Interviewer: The target is a bacterial HEPN domain-containing protein: MDNRSSLWLKQAQGENKWAKDAFGSGNWALVCFLCQQTSEKALKAIAFSMGVTQVRSHSTFEIAESLGINGELADASRILDQYYMTTRYPDALPGGVPCEMFVKSQAEEALRLAELFLLRARAELDDG

The starting design is a 66-residue minibinder: NPYGLSPRAQANLAAHRLAEFLSELRDSSLEAAFDSGDEADIRRAEQIHDRAFAILDAVLEELRKR

In silico complex, binder last:
């Protein structure tokens, strides 16, 4: 029961570490992608802790909406979901790929947003 | 090299693709383990999780040194 939610939180924490390592290597697009993944996994952990039996969406916004999460986290989910799509597809700009089209400030913001979801997940799993 | 990428950009793209694959592998194994409910499968999923984490962590650490 609680094992499922804590394993998803463990996965989110691991991906957050990957994001920080990618930041150290200057791979801003990968940072943004991993921050979306961190937040998705954190939201899955919250959902399972509330008794949800399946979460199949890759969209942080869809998961957050289904859990009734509003405000700053809902806005963050909209931002992070854009990173899931835009970091994977090179077709947005001629002659460039996602790894060359993202900047440090986007990665910095993505790290901050992912931490909000991790903090929320830790709080929810602690309280139950 | 269809995009004319520098060696560093090629490595960054490859790391991104690897991260996508390892993340999906971890998600799939964890979901399948809990669908089965078998504790042995859950332990296997945890081992896959730890192995995937170690692989990408090592790759990202090498890229950071560059």
């Amino acid at each position: 029961m609680d094992n499922r939610s804590s394993l998803w939180l463990k996965q989110a924490q691991g991906e957050n570490k990957w994001a920080k390592d990618a930041f150290g290597s200057g791979n801003w697009a990968l940072v943004c992608f991993l921050c979306q993944q961190t937040s998705e996994k954190a939201l899955k952990a919250i959902a399972f802790s509330m008794g949800v039996t399946q979460v199949r969406s890759h969209s942080t916004f869809e998961i957050a909406e289904s859990l009734g999460i509003n405000g700053e986290l809902a806005d963050a989910s909209r931002i992070l979901d854009q990173y899931y799509m835009t970091t994977r597809y090179p077709d947005a700009l001629p002659g460039g790929v996602p790894c060359e089209m993202f900047v440090k400030s986007q990665a910095e913001e993505a790290l901050r947003l992912a931490e909000l979801f991790l903090l929320r997940a830790r709080a929810e799993l602690d309280d139950g | 090299n269809p995009y004319g990428l520098s060696p560093r950009a090629q490595a960054n793209l490859a790391a991104h693709r690897l991260a996508e694959f390892l993340s999906e592998l971890r998600d799939s194994s964890l979901e399948a383990a809990f669908d089965s409910g078998d504790e042995a499968d859950i332990r296997r999923a945890e081992q896959i999780h730890d192995r995937a984490f170690a692989i990408l962590d090592a790759v990202l650490e090498e890229l950071r040194k560059r």

Where do they meet?

Designer: The binder's two helices lie across a mostly helical site. The target offers hydrophobic patches at Leu7 and Trp8, at Trp18, and at Leu30 and Phe33, with charged residues such as Glu15, Lys41 and Arg88 alongside. All structures and binding outcomes here are predictions, not measurements. Each variant is compared with its parent, the best design so far.

Interviewer: What does Leu30Phe do in the binder's first helix?

Designer: It is predicted to be tolerated, with no gain. Leucine touches target Leu7 and Trp8, while phenylalanine touches Trp8 and Gln11, apparently an even trade. The parent stays.

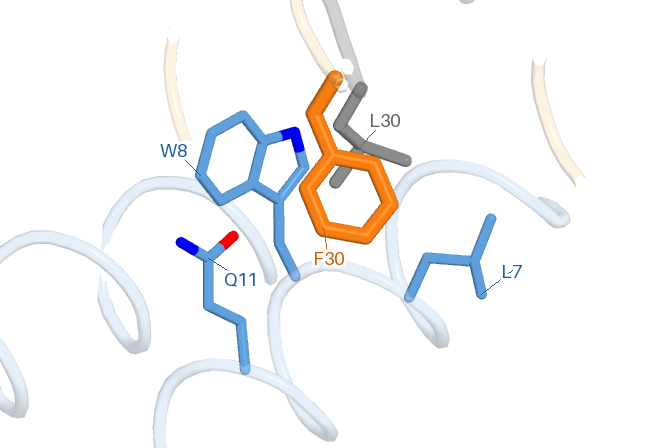
Leu30Phe, with the old side chain gray, the new one orange, and target Leu7, Trp8 and Gln11 blue. In every panel, a dashed line is a polar contact in that particular model; the description keeps to bonds found in a majority of the models.

Interviewer: And Leu30Phe/His49Gln, which also alters the second helix?

Designer: Predicted affinity is about level, so neither is kept. This time phenylalanine retains target Leu7 and Trp8. Glutamine keeps histidine's contact with target Gln11 but lets go of Lys10.

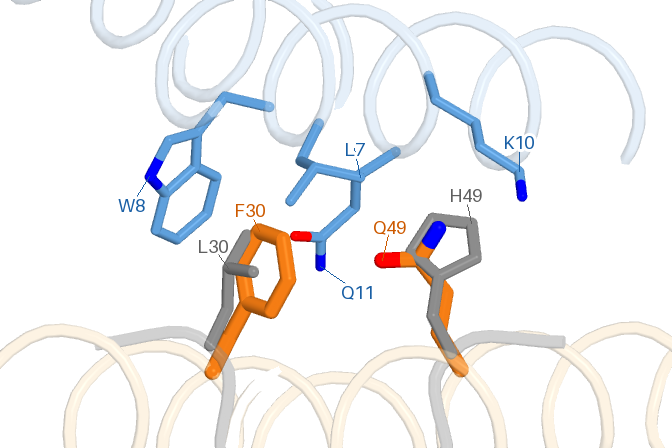
Leu30Phe/His49Gln beside target Leu7, Trp8, Lys10 and Gln11.

Interviewer: What about Phe34Ile, late in the first helix?

Designer: It is comparable by the score, and the parent stands. Isoleucine holds target Arg4 and Leu7 and exchanges Asn3 for Trp8, suggesting that this patch does not require an aromatic ring.

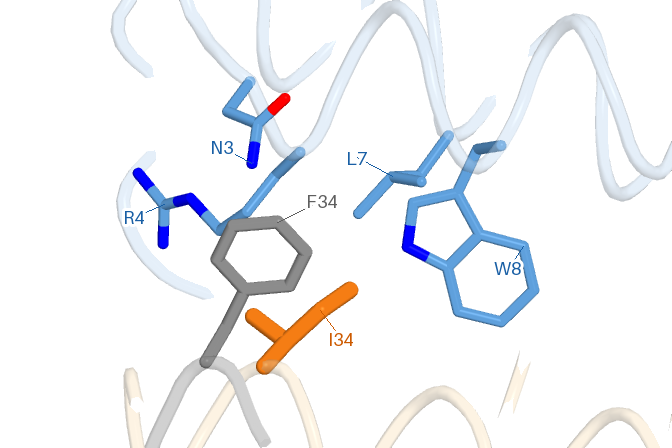
Phe34Ile with target Asn3, Arg4, Leu7 and Trp8.

Interviewer: And Leu56Phe, in the second helix?

Designer: The modelled interaction is essentially unchanged, so leucine stays. The ring keeps target Trp18 and reaches target Leu30, but binder Phe53 loses its backbone hydrogen bond to Trp18, perhaps offsetting the extra packing.

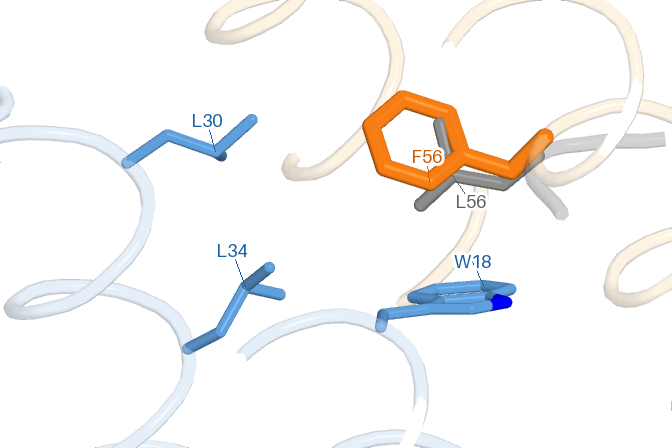
Leu56Phe near target Trp18, Leu30 and Leu34.

Interviewer: How does Asp27Ser/Asp57Gly fare, with a mutation in each helix?

Designer: Predicted affinity rises sharply, and this becomes the parent. Binder Asp27 forms a salt bridge with target Lys41 but lies near Glu40; binder Asp57 likewise pairs with target Lys17 but lies near Asp21. Serine preserves packing against target Trp8, while glycine only grazes Trp18 and Asp21. Relief of like-charge repulsion may outweigh the lost bridges, though neither mutation can be credited alone.

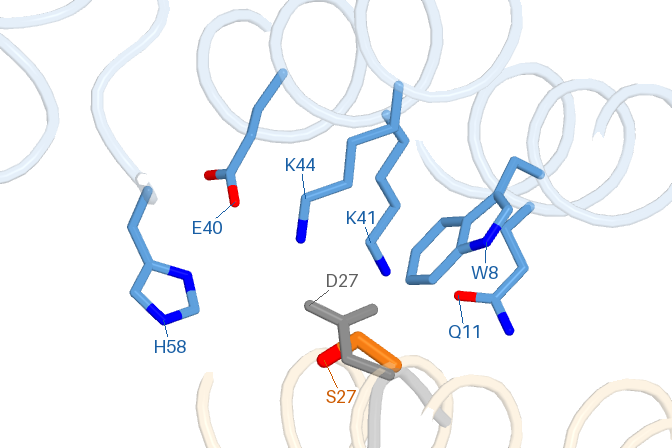
Asp27Ser with target Trp8, Glu40, Lys41 and their neighbours.

Interviewer: What follows from Gly57Met?

Designer: It is predicted to bind more weakly, so glycine stays. Methionine rests against target Trp18, which glycine hardly reaches. That added contact does not explain the decline.

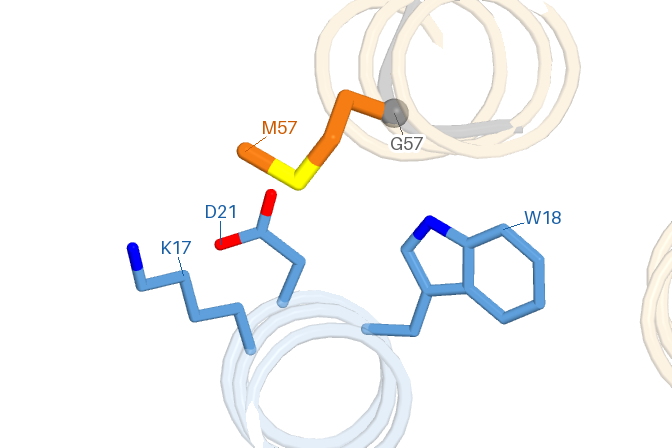
Gly57Met beside target Lys17, Trp18 and Asp21.

Interviewer: And Ser23Asn/Leu30Trp, both in the first helix?

Designer: The modelled interaction gets much weaker, and both are dropped. Serine hydrogen-bonds to target Glu15 and Gln37, while asparagine bonds to Gln37 and Lys41, losing Glu15. Tryptophan gains a hydrogen bond to target Gln11 but gives up leucine's contact with Trp8. Either larger residue could be disturbing a close fit.

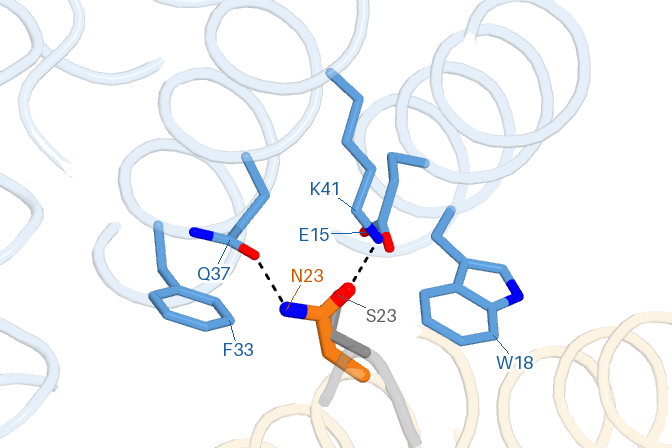
Ser23Asn among target Glu15, Trp18, Phe33, Gln37 and Lys41.

Interviewer: What does Ala19Tyr do, midway along that helix?

Designer: Predicted affinity falls steeply. Alanine lightly brushes target Trp18, Leu30, Phe33 and Leu34. Tyrosine presses into that patch, but binder Arg8 and Asn12 lose hydrogen bonds to target Ser25 and Asn27, respectively. The ring may wedge the helix away.

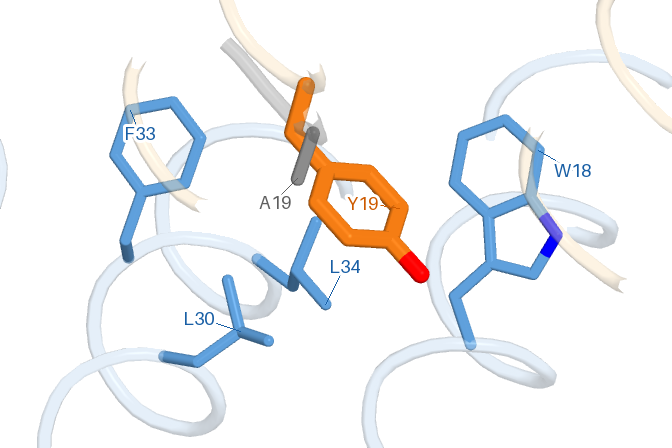
Ala19Tyr facing target Trp18, Leu30, Phe33 and Leu34.

Interviewer: And Ala19Trp?

Designer: It is far inferior by the score, so alanine remains. Its placement is too uncertain to describe contacts, though the result fits the idea of limited room here.

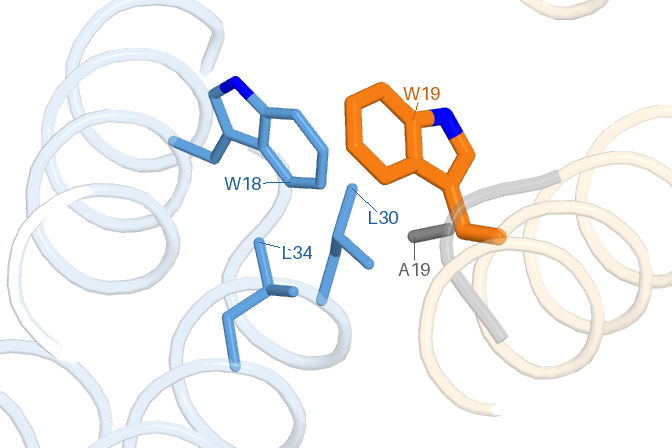
Ala19Trp with target Trp18, Leu30 and Leu34.

Interviewer: What about Tyr3Phe/Ala9Gly, in the opening loop and first helix?

Designer: The pair is predicted to be tolerated, without benefit, and is not kept. Phenylalanine retains target Asp91 but loses Val97. Alanine and glycine both merely skim target Glu100, so these positions seem peripheral.

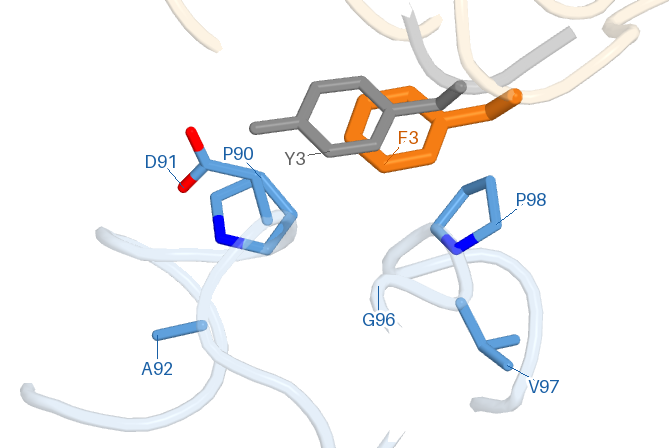
Tyr3Phe near target Pro90, Asp91, Val97 and their neighbours.

Interviewer: How about His16Asp/Leu30Val, in the first helix?

Designer: This is predicted to be very damaging and is discarded. Histidine lies against target Ala29, Leu30, Phe33 and Thr87; aspartate keeps only Leu30 and hydrogen-bonds to Asn27. Valine retains leucine's partners. A charge beside a hydrophobic patch is a plausible cause, but the pair does not isolate it.

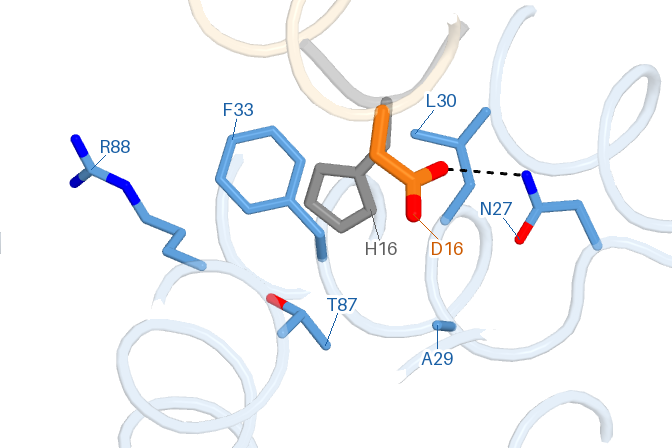
His16Asp with target Asn27, Ala29, Leu30, Phe33, Thr87 and Arg88.

Interviewer: And His16Phe?

Designer: It is predicted to bind more tightly and becomes the parent. Phenylalanine covers the same target residues as histidine, and binder Ala19 now settles against target Leu30. A less polar ring probably suits this surface because it costs less to remove from water.

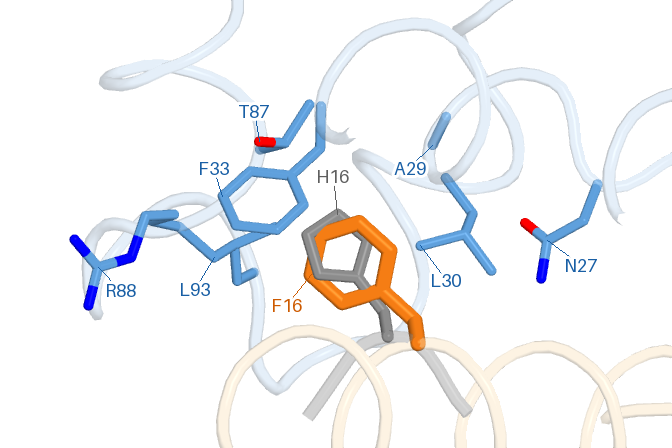
His16Phe amid target Ala29, Leu30, Phe33, Thr87 and nearby residues.

Interviewer: What happens with Tyr3Phe/His49Glu?

Designer: The modelled interaction gets weaker, so the parent stays. Binder position 3 goes from brushing target Gly95 to having no stable partner. Glutamate meets target Lys10 and Gln11 as histidine does, without forming a salt bridge. The contacts leave the loss unexplained.

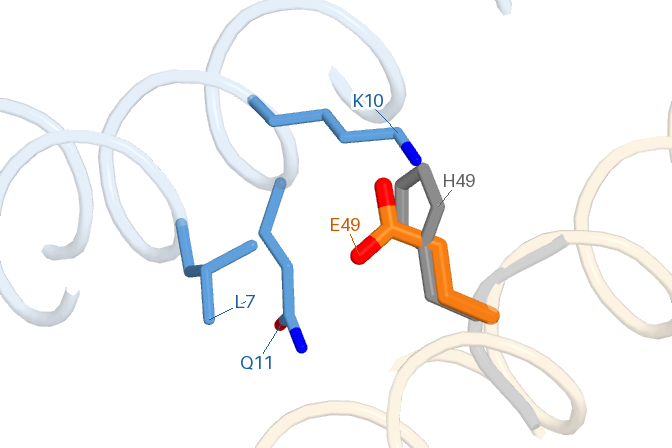
His49Glu beside target Leu7, Lys10 and Gln11.

Interviewer: And Gly57Met on this parent?

Designer: Predicted affinity falls again, and glycine is retained. Methionine lies against target Lys17, Trp18 and Asp21, where glycine makes little contact. Accommodating a long, flexible side chain may cost more than its packing returns.

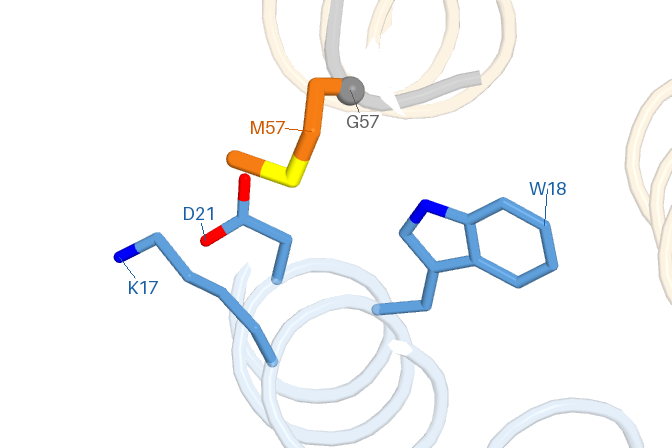
Gly57Met with target Lys17, Trp18 and Asp21.

Interviewer: What of Phe16Leu/Phe34Asp?

Designer: It is inferior by the score and is set aside. Leucine keeps target Ala29, Leu30 and Phe33 but swaps Thr87 for Pro98. Aspartate hydrogen-bonds to target Trp8 but loses Leu7. Reduced hydrophobic coverage at either position could be responsible.

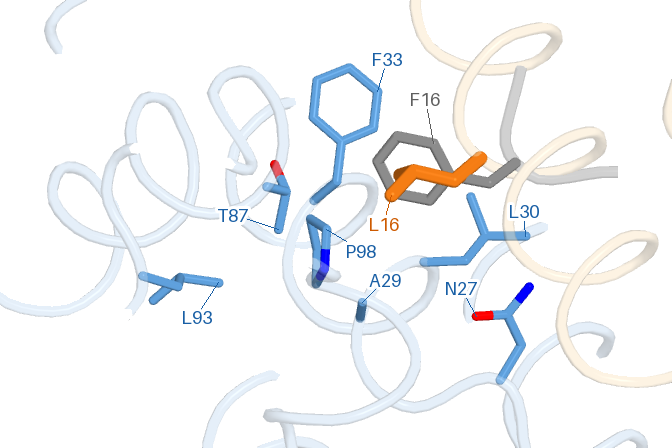
Phe16Leu near target Ala29, Leu30, Phe33, Thr87 and Pro98.

Interviewer: And Phe53Gln, in the second helix?

Designer: It is predicted to be advantageous and is carried forward. Glutamine loses phenylalanine's contact with target Lys17 but preserves the packing against Gly14 and Trp18 and the backbone hydrogen bond to Trp18. It adds a hydrogen bond to the backbone of target Gly14, which phenylalanine's ring cannot supply and which may explain the gain.

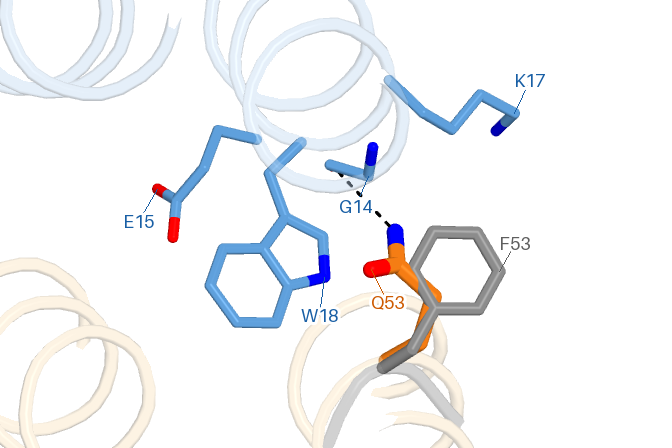
Phe53Gln with target Gly14, Glu15, Lys17 and Trp18.

Interviewer: What does Arg8Ser/Arg26Trp do in the first helix?

Designer: It is predicted to bind much more weakly, so both arginines stay. Serine loses the hydrogen bond to the backbone of target Ser25. Tryptophan packs more broadly but replaces the salt bridge to target Glu15 with a hydrogen bond. Either loss could matter.

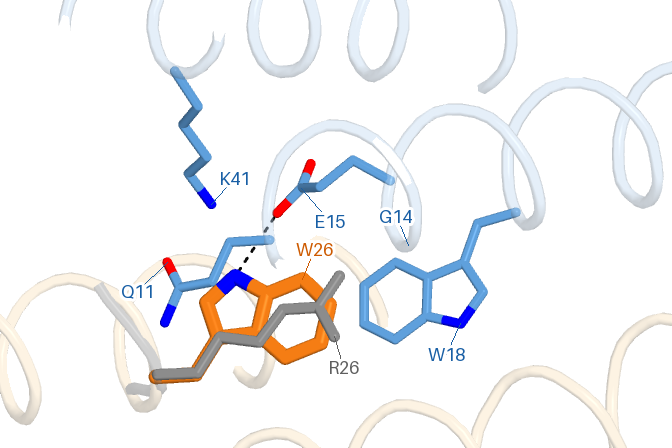
Arg26Trp among target Gln11, Gly14, Glu15, Trp18 and Lys41.

Interviewer: Which design is best overall?

Designer: The one carrying His16Phe/Asp27Ser/Phe53Gln/Asp57Gly. It is far superior to the start by the score, and its interface is confidently predicted.

Its sequence is: NPYGLSPRAQANLAAFRLAEFLSELRSSSLEAAFDSGDEADIRRAEQIHDRAQAILGAVLEELRKR

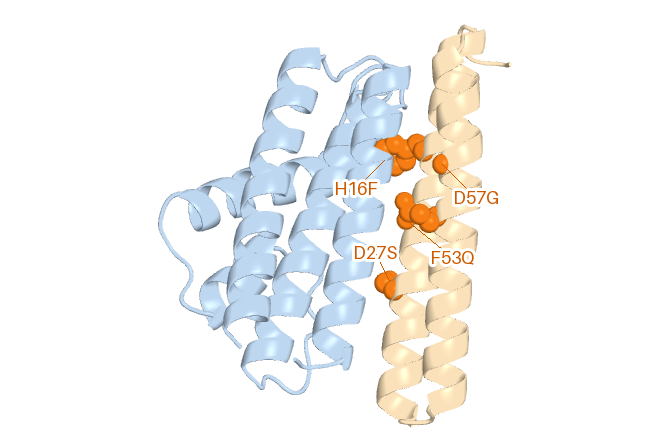
The whole final complex, with the target pale blue, the binder pale orange and side chains that differ from the start as orange spheres.

Interviewer: What does this target want from a binder?

Designer: The predictions favor phenylalanine at binder position 16, over target Leu30 and Phe33, and glutamine at 53, where it can pack against target Trp18 and hydrogen-bond to Gly14. They also favor small, uncharged residues at 27 and 57, taken together, where the target mixes positive and negative charges.

Hydrophobic side chains at binder positions 30, 34 and 56 cover target Leu7, Trp8 and Trp18, with some freedom of shape. The best design also keeps binder Ser23 and Arg26 engaged with target Glu15, and binder Arg8 with target Ser25, although the evidence for these comes from paired mutations.

The predictions argue against bulky aromatics at binder position 19 and methionine at 57. Less certainly, they discourage acidic residues at 16, 34 and 49. They favor side chains that match the local space and polarity, and extra contact alone is no assurance of a better design.